# Tuning a nanobody against a Kribbella substrate-binding protein

The target is a substrate-binding family protein from Kribbella, and the sequence used here may represent just one domain. Its binding site combines the face of a helix with the edge of a neighbouring strand.

Target sequence: MLGYFVETFLMTPTEQDRVRNLLLGFADRAGSQMTAIYMEALDSQPAAIEALIEAARRGDVSAVAITAADSIAAPYRRELDDAGVRLLIARDSP

Starting nanobody (VHH) sequence: EVQLVESGGGVVQPGGSLRLSCAASGFTLGDYPMYWYRQAAGIERELIASIFRDGGTFYVKSVKGRFTISRDNSENTMYLQMNSLRAEDTGLYYCAKVKRSGPTIIVFRNPYSFYWGQGTLVTVSS

Modelled complex:
Amino acid sequence: MLGYFVETFLMTPTEQDRVRNLLLGFADRAGSQMTAIYMEALDSQPAAIEALIEAARRGDVSAVAITAADSIAAPYRRELDDAGVRLLIARDSP
Amino acid sequence: EVQLVESGGGVVQPGGSLRLSCAASGFTLGDYPMYWYRQAAGIERELIASIFRDGGTFYVKSVKGRFTISRDNSENTMYLQMNSLRAEDTGLYYCAKVKRSGPTIIVFRNPYSFYWGQGTLVTVSS
Repeated sequence: MLGYFVETFLMTPTEQDRVRNLLLGFADRAGSQMTAIYMEALDSQPAAIEALIEAARRGDVSAVAITAADSIAAPYRRELDDAGVRLLIARDSP
Repeated sequence: EVQLVESGGGVVQPGGSLRLSCAASGFTLGDYPMYWYRQAAGIERELIASIFRDGGTFYVKSVKGRFTISRDNSENTMYLQMNSLRAEDTGLYYCAKVKRSGPTIIVFRNPYSFYWGQGTLVTVSS
């Protein structure tokens, strides 16, 4: 499983850690290994989403964990769907 | 320069306990997420535990409830308390520091994502 989230305005390093912890815990509860986590930076020049798609196409990856349904723009969601990769929304454990 | 030195490994019986230490220098340990990995013979290093800046922790299923990660910021040292040790816990134990404070990509299986210590050997045998 891969993880992906978007750096929001004024997001602190501690807030980034909390998102990574959420994604790690989600993969563990799903019985899957988190192999990498991608953060889309506000000023990212090659977009982290493009690196994620490339890694998803090369790796035996069936799923990407995201924090919200709109974390990934529609054209990129289509590319992942064409690659047979599911998008899963990570939620806090009940 | 960043340095990590693991210690506290040894030979222990099944069911026994060990406490590993990771002494850090060249950075403030509490300012970064820190990780414990282990490597059994013939296997790639595996992530087993993490401690984040706010003290939040993560454990893989195989160690959860048996291992506890902690840190002492006054000593700039991270610890791994290992209880109820099993033969399958035998291996080299490494502490790891992410190279940057806010990396855009962390590849958990890529050794170039982290600075590493030399490792400390844990052997669990009867």

Residues are numbered sequentially along each chain, without an antibody numbering scheme. At the start, the binder's CDR2 loop lies along the target helix from Pro13 to Asp28, while CDR3 runs beside the target segment from Gln33 to Met39. All structures and binding effects described here are computed rather than measured. Each design makes one substitution in the template, meaning the best design so far, and is compared with it.

## 1. G102N

Replacing Gly102 in the binder's CDR3 with asparagine gives higher predicted affinity. Glycine only grazes target Gln16, Arg20 and Met39, and asparagine merely brushes Gln16, so the contacts do not explain the gain. One possibility is that a residue less flexible than glycine steadies the loop. G102N enters the template.

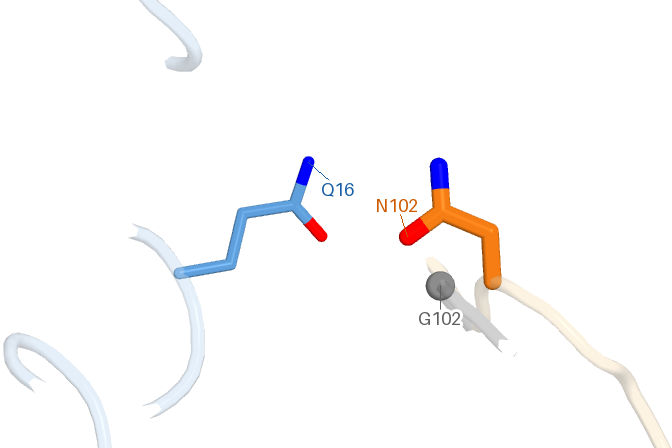
G102N beside target Gln16, with the old residue in gray, the new side chain in orange and the target in blue. Dashes in these pictures mark polar contacts in a single prediction; the discussion ignores those that don't recur across predictions.

## 2. I105G

With glycine in place of CDR3 Ile105, the nanobody is predicted to bind far more weakly. Isoleucine rests against target Tyr38, whereas the glycine design cannot be placed reliably on the target. Removing the side chain probably costs both a hydrophobic contact and the preference for an extended backbone. The template keeps Ile105.

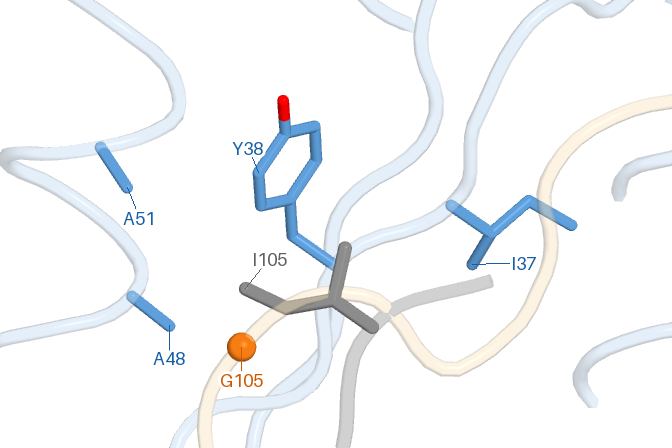
I105G with target Ile37, Tyr38, Ala48 and Ala51.

## 3. T104S

Changing Thr104 in CDR3 to serine leaves predicted binding essentially unchanged. Both residues form a backbone-to-backbone hydrogen bond with target Met39. That bond involves no side-chain atoms, which may be why threonine's methyl group is dispensable. Thr104 stays.

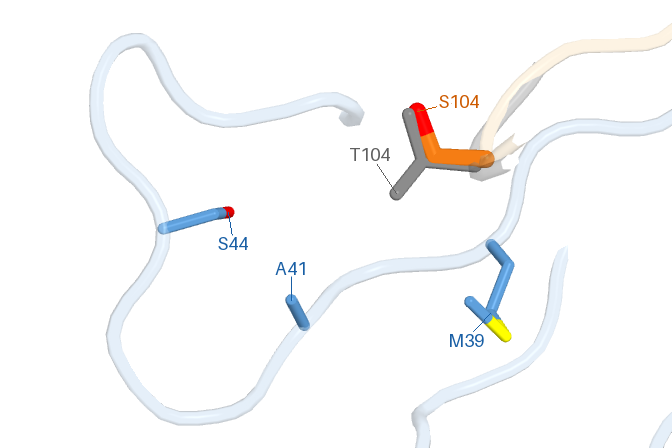
T104S with target Met39, Ala41 and Ser44.

## 4. R53N

Asparagine replaces Arg53 in CDR2, and predicted affinity is much lower. Arginine lies against target Pro13 and Asp17, hydrogen-bonds with both and forms a salt bridge with Asp17, although it also sits near the like charge of target Arg20. The asparagine design yields no dependable model of the complex. A short, neutral side chain presumably supplies neither the reach nor the charge this site favors. Arg53 is retained.

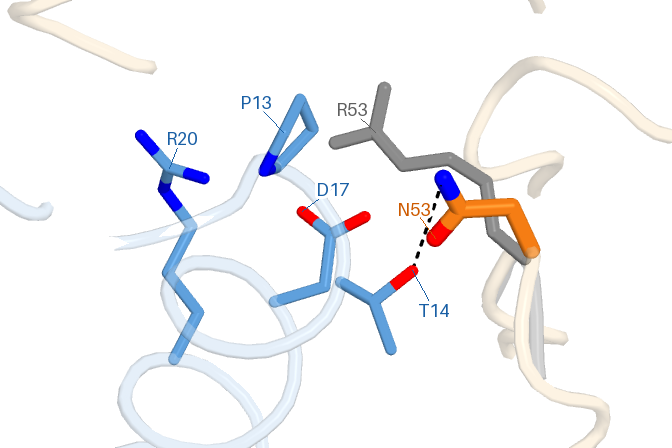
R53N with target Pro13, Thr14, Asp17 and Arg20.

## 5. D54E

Lengthening CDR2 Asp54 to glutamate makes little difference to predicted binding. Both acids contact target Thr14, but glutamate loses the salt bridge with target Arg18 and approaches the negative charge of target Asp17. These changes look unfavorable, so the contacts do not account for the neutral result. The template keeps Asp54.

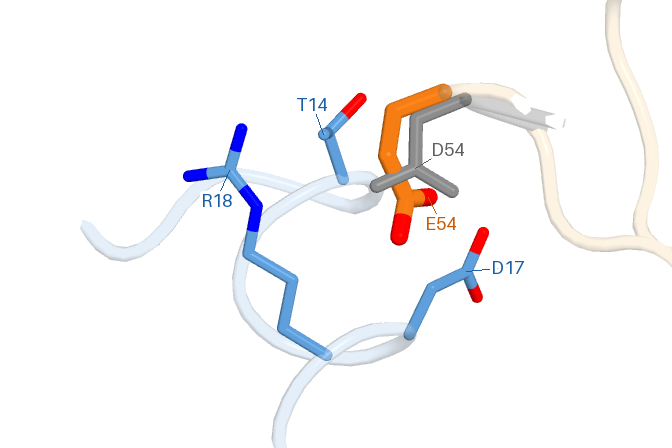
D54E with target Thr14, Asp17 and Arg18.

## 6. G56S

When Gly56 in CDR2 becomes serine, predicted binding is much stronger. Glycine has no consistent contact with the target, and serine makes only a glancing one with target Asn21. Binder Arg53 also no longer sits close to target Arg20. Reduced repulsion or a better-ordered loop may contribute, though such modest changes do not clearly explain so large a gain. G56S joins G102N in the template.

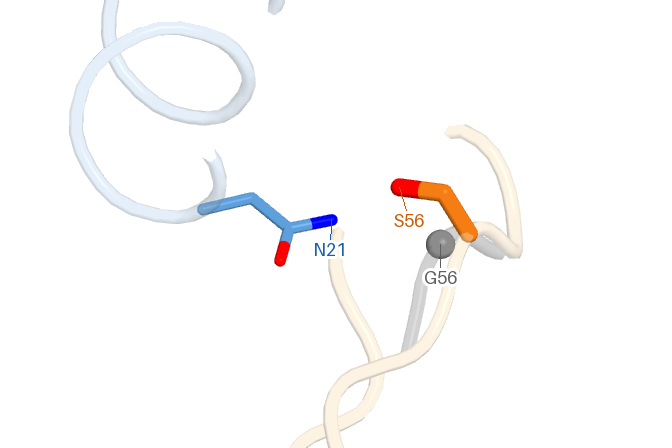
G56S beside target Asn21.

## 7. P33R

Arginine in place of CDR1 Pro33 greatly reduces predicted binding. Proline touches target Asp17 only lightly, and the arginine design has no trustworthy bound arrangement. A nearby acid does not guarantee a salt bridge: the long side chain may crowd the interface, or the loop may depend on proline's rigidity. Pro33 remains.

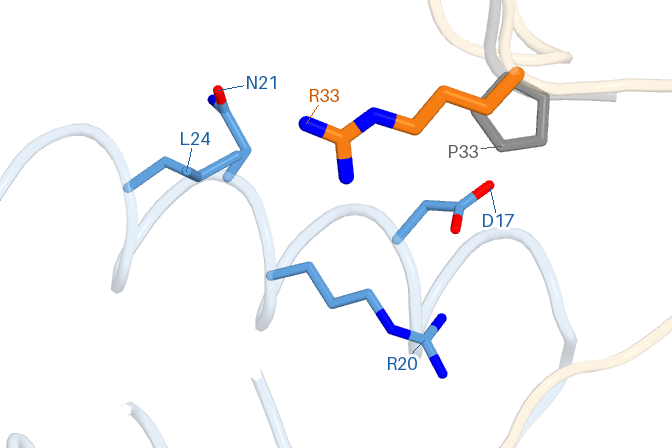
P33R with target Asp17, Arg20, Asn21 and Leu24.

## 8. I105V

Shortening CDR3 Ile105 to valine leaves predicted affinity about level. Valine preserves the contact with target Tyr38. Unlike glycine, both side chains are hydrophobic and branched at the beta carbon, features that suit a strand and seem to matter more here than exact length. The template keeps Ile105.

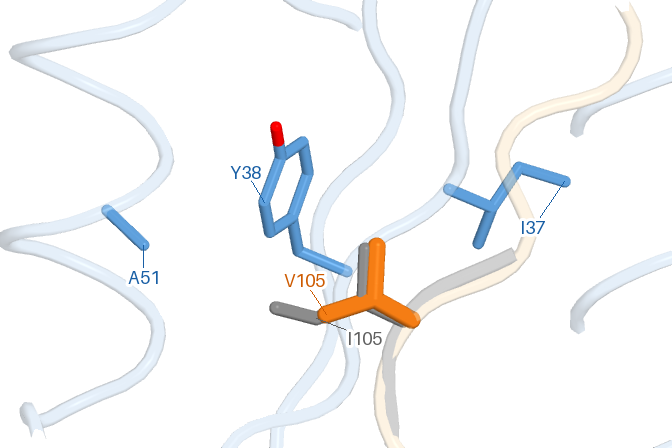
I105V with target Ile37, Tyr38 and Ala51.

## 9. N102S

Serine at CDR3 position 102 performs about as well as asparagine in silico. A faint contact with target Gln16 becomes a hydrogen bond. Meanwhile, binder Arg53 gains a hydrogen bond to the backbone of target Pro13 but again approaches target Arg20. Either small polar residue appears adequate, and added hydrogen bonds need not bring a net benefit. Asn102 stays.

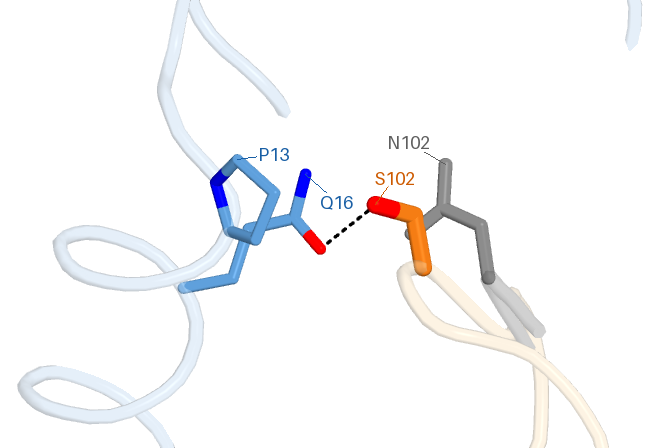
N102S with target Pro13 and Gln16.

## 10. I106T

The design with threonine in place of CDR3 Ile106 underperforms the template in silico. The backbone hydrogen bond with target Ile37 survives, but this position's packing against target Arg20 disappears. Elsewhere, binder Pro103 settles against that arginine, while binder Arg53 nears its charge and loses packing with target Asp17. An arginine has a hydrocarbon stem, which isoleucine probably covers better than the smaller, polar threonine. Ile106 is retained.

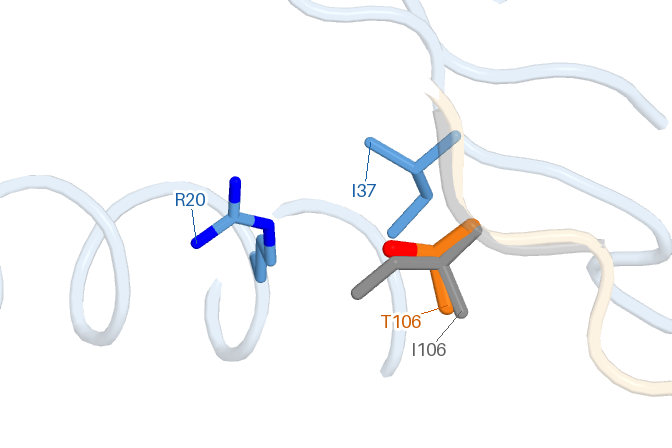
I106T with target Arg20 and Ile37.

## 11. P103L

Predicted binding is effectively unchanged when leucine replaces Pro103 in CDR3. Leucine keeps the backbone hydrogen bond to target Arg20 and also leans against that residue. Binder Phe52 gains contact with target Arg20 and Leu24 as well. The extra packing brings no clear advantage, perhaps because losing proline's rigidity offsets it. Pro103 stays.

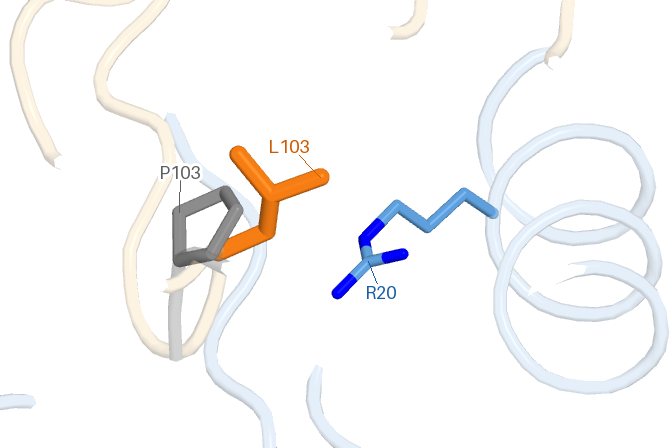
P103L beside target Arg20.

## 12. V107D

With aspartate in place of CDR3 Val107, the nanobody is predicted to bind more tightly. Both residues sit against target Ala36, and the acid forms no salt bridge with the target. Binder Asn102 gains a hydrogen bond to target Gln16, while binder Arg53 loses packing with target Asp17 and comes near target Arg20. These mixed changes leave the cause uncertain, although a polar side chain might suit a partly exposed position. V107D is added to the template.

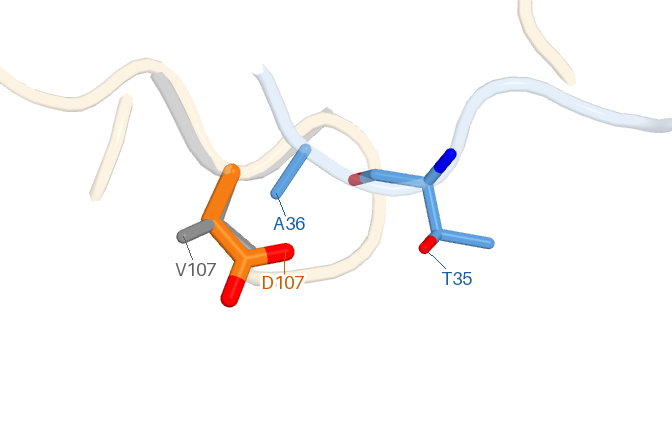
V107D with target Thr35 and Ala36.

## 13. R109H

Exchanging CDR3 Arg109 for histidine gives similar predicted affinity. Histidine lies against target Thr35, as arginine does in the template. Binder Phe108 loses contact with target Ala36, and binder Arg53 regains packing with target Asp17. A full positive charge seems unnecessary at position 109. The template keeps arginine.

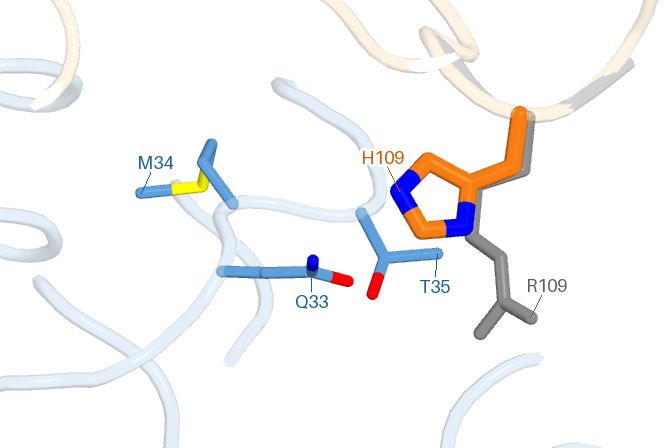
R109H with target Gln33, Met34 and Thr35.

## 14. R109S

Trimming the same CDR3 arginine to serine also leaves predicted binding about the same. Serine scarcely reaches target Thr35, and binder Phe108 again loses contact with target Ala36. Since three very different residues perform alike, the side chain at position 109 probably contributes little. Arg109 remains.

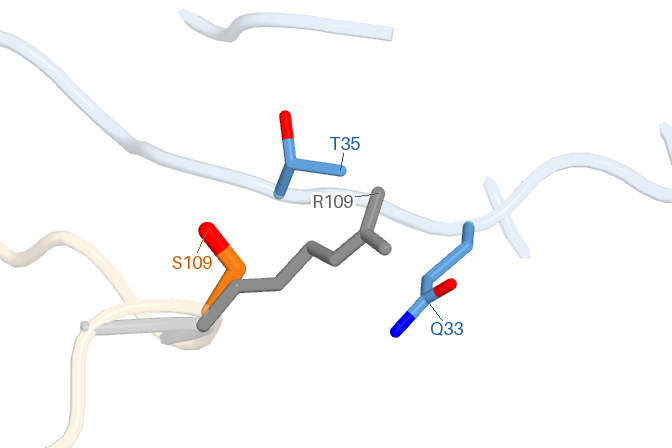
R109S with target Gln33 and Thr35.

## 15. F108Q

Glutamine replaces Phe108 in CDR3, and predicted binding is far weaker. The phenyl ring nestles between the target's helix and strand, where the residue contacts Leu24, Met34, Thr35, Ala36 and Ile37. Glutamine retains only the contact and backbone hydrogen bond with target Thr35. A flexible, polar amide is apparently a poor match for this largely hydrophobic patch, even with the backbone pairing intact. Phe108 is retained.

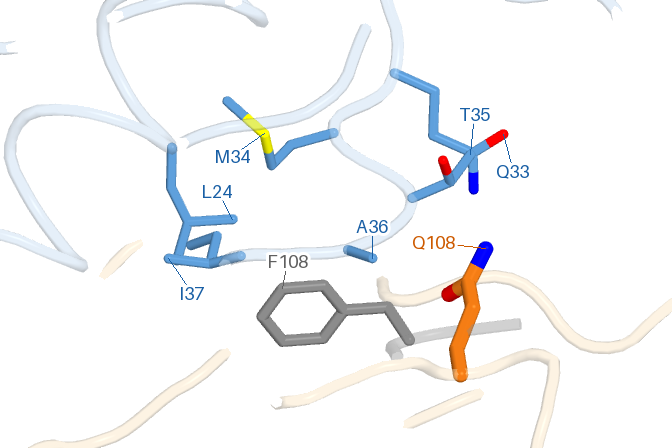
F108Q with target Leu24 and the segment from Gln33 to Ile37.

## 16. I105P

Substituting proline for CDR3 Ile105 lowers predicted affinity. Proline still meets target Tyr38, but neighbouring binder Thr104 trades its backbone-to-backbone bond with target Met39 for a side-chain hydrogen bond and packing. Binder Asn102 also loses its bond to target Gln16. Proline's ring probably distorts the strand pairing, while its retained contact may explain why the penalty is smaller than with glycine. Ile105 stays.

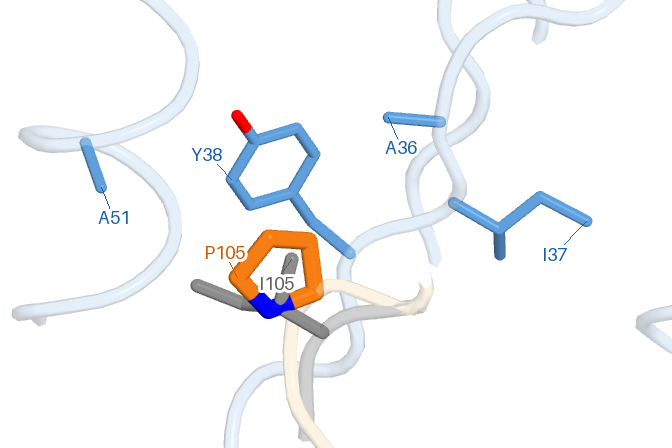
I105P with target Ala36, Ile37, Tyr38 and Ala51.

## The resulting nanobody

The best design overall is design 12, which carries G56S + G102N + V107D. Its predicted binding is much stronger than that of the starting nanobody, and its interface is modelled with confidence.

Final sequence: EVQLVESGGGVVQPGGSLRLSCAASGFTLGDYPMYWYRQAAGIERELIASIFRDGSTFYVKSVKGRFTISRDNSENTMYLQMNSLRAEDTGLYYCAKVKRSNPTIIDFRNPYSFYWGQGTLVTVSS

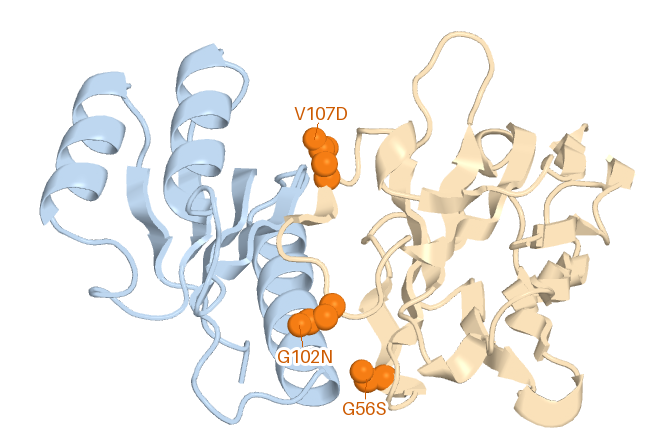
The whole final complex, with the target in pale blue, the binder in pale orange and the side chains of G56S + G102N + V107D as orange spheres.

## What this target wants from a binder

Along the target strand, the predictions favor an extended CDR3 whose backbone at positions 104, 106 and 108 pairs with target Met39, Ile37 and Thr35. Hydrophobic side chains support this pairing: isoleucine or valine at 105 against target Tyr38, isoleucine at 106 against target Arg20, and phenylalanine at 108 between helix and strand.

Along the target helix, they favor arginine at binder position 53, paired with target Asp17. Binder Phe52 and Phe58 also cover the helix, though neither is varied here. Serine at binder position 56, asparagine or serine at 102 and aspartate at 107 are preferred to the starting residues, despite making only modest contacts. Binder positions 54, 103, 104 and 109 tolerate the alternatives tried.

The substitutions to avoid in the binder, according to the predictions, are glycine or proline at 105, polar replacements such as threonine at 106 or glutamine at 108, a short neutral residue such as asparagine at 53, and arginine in place of Pro33.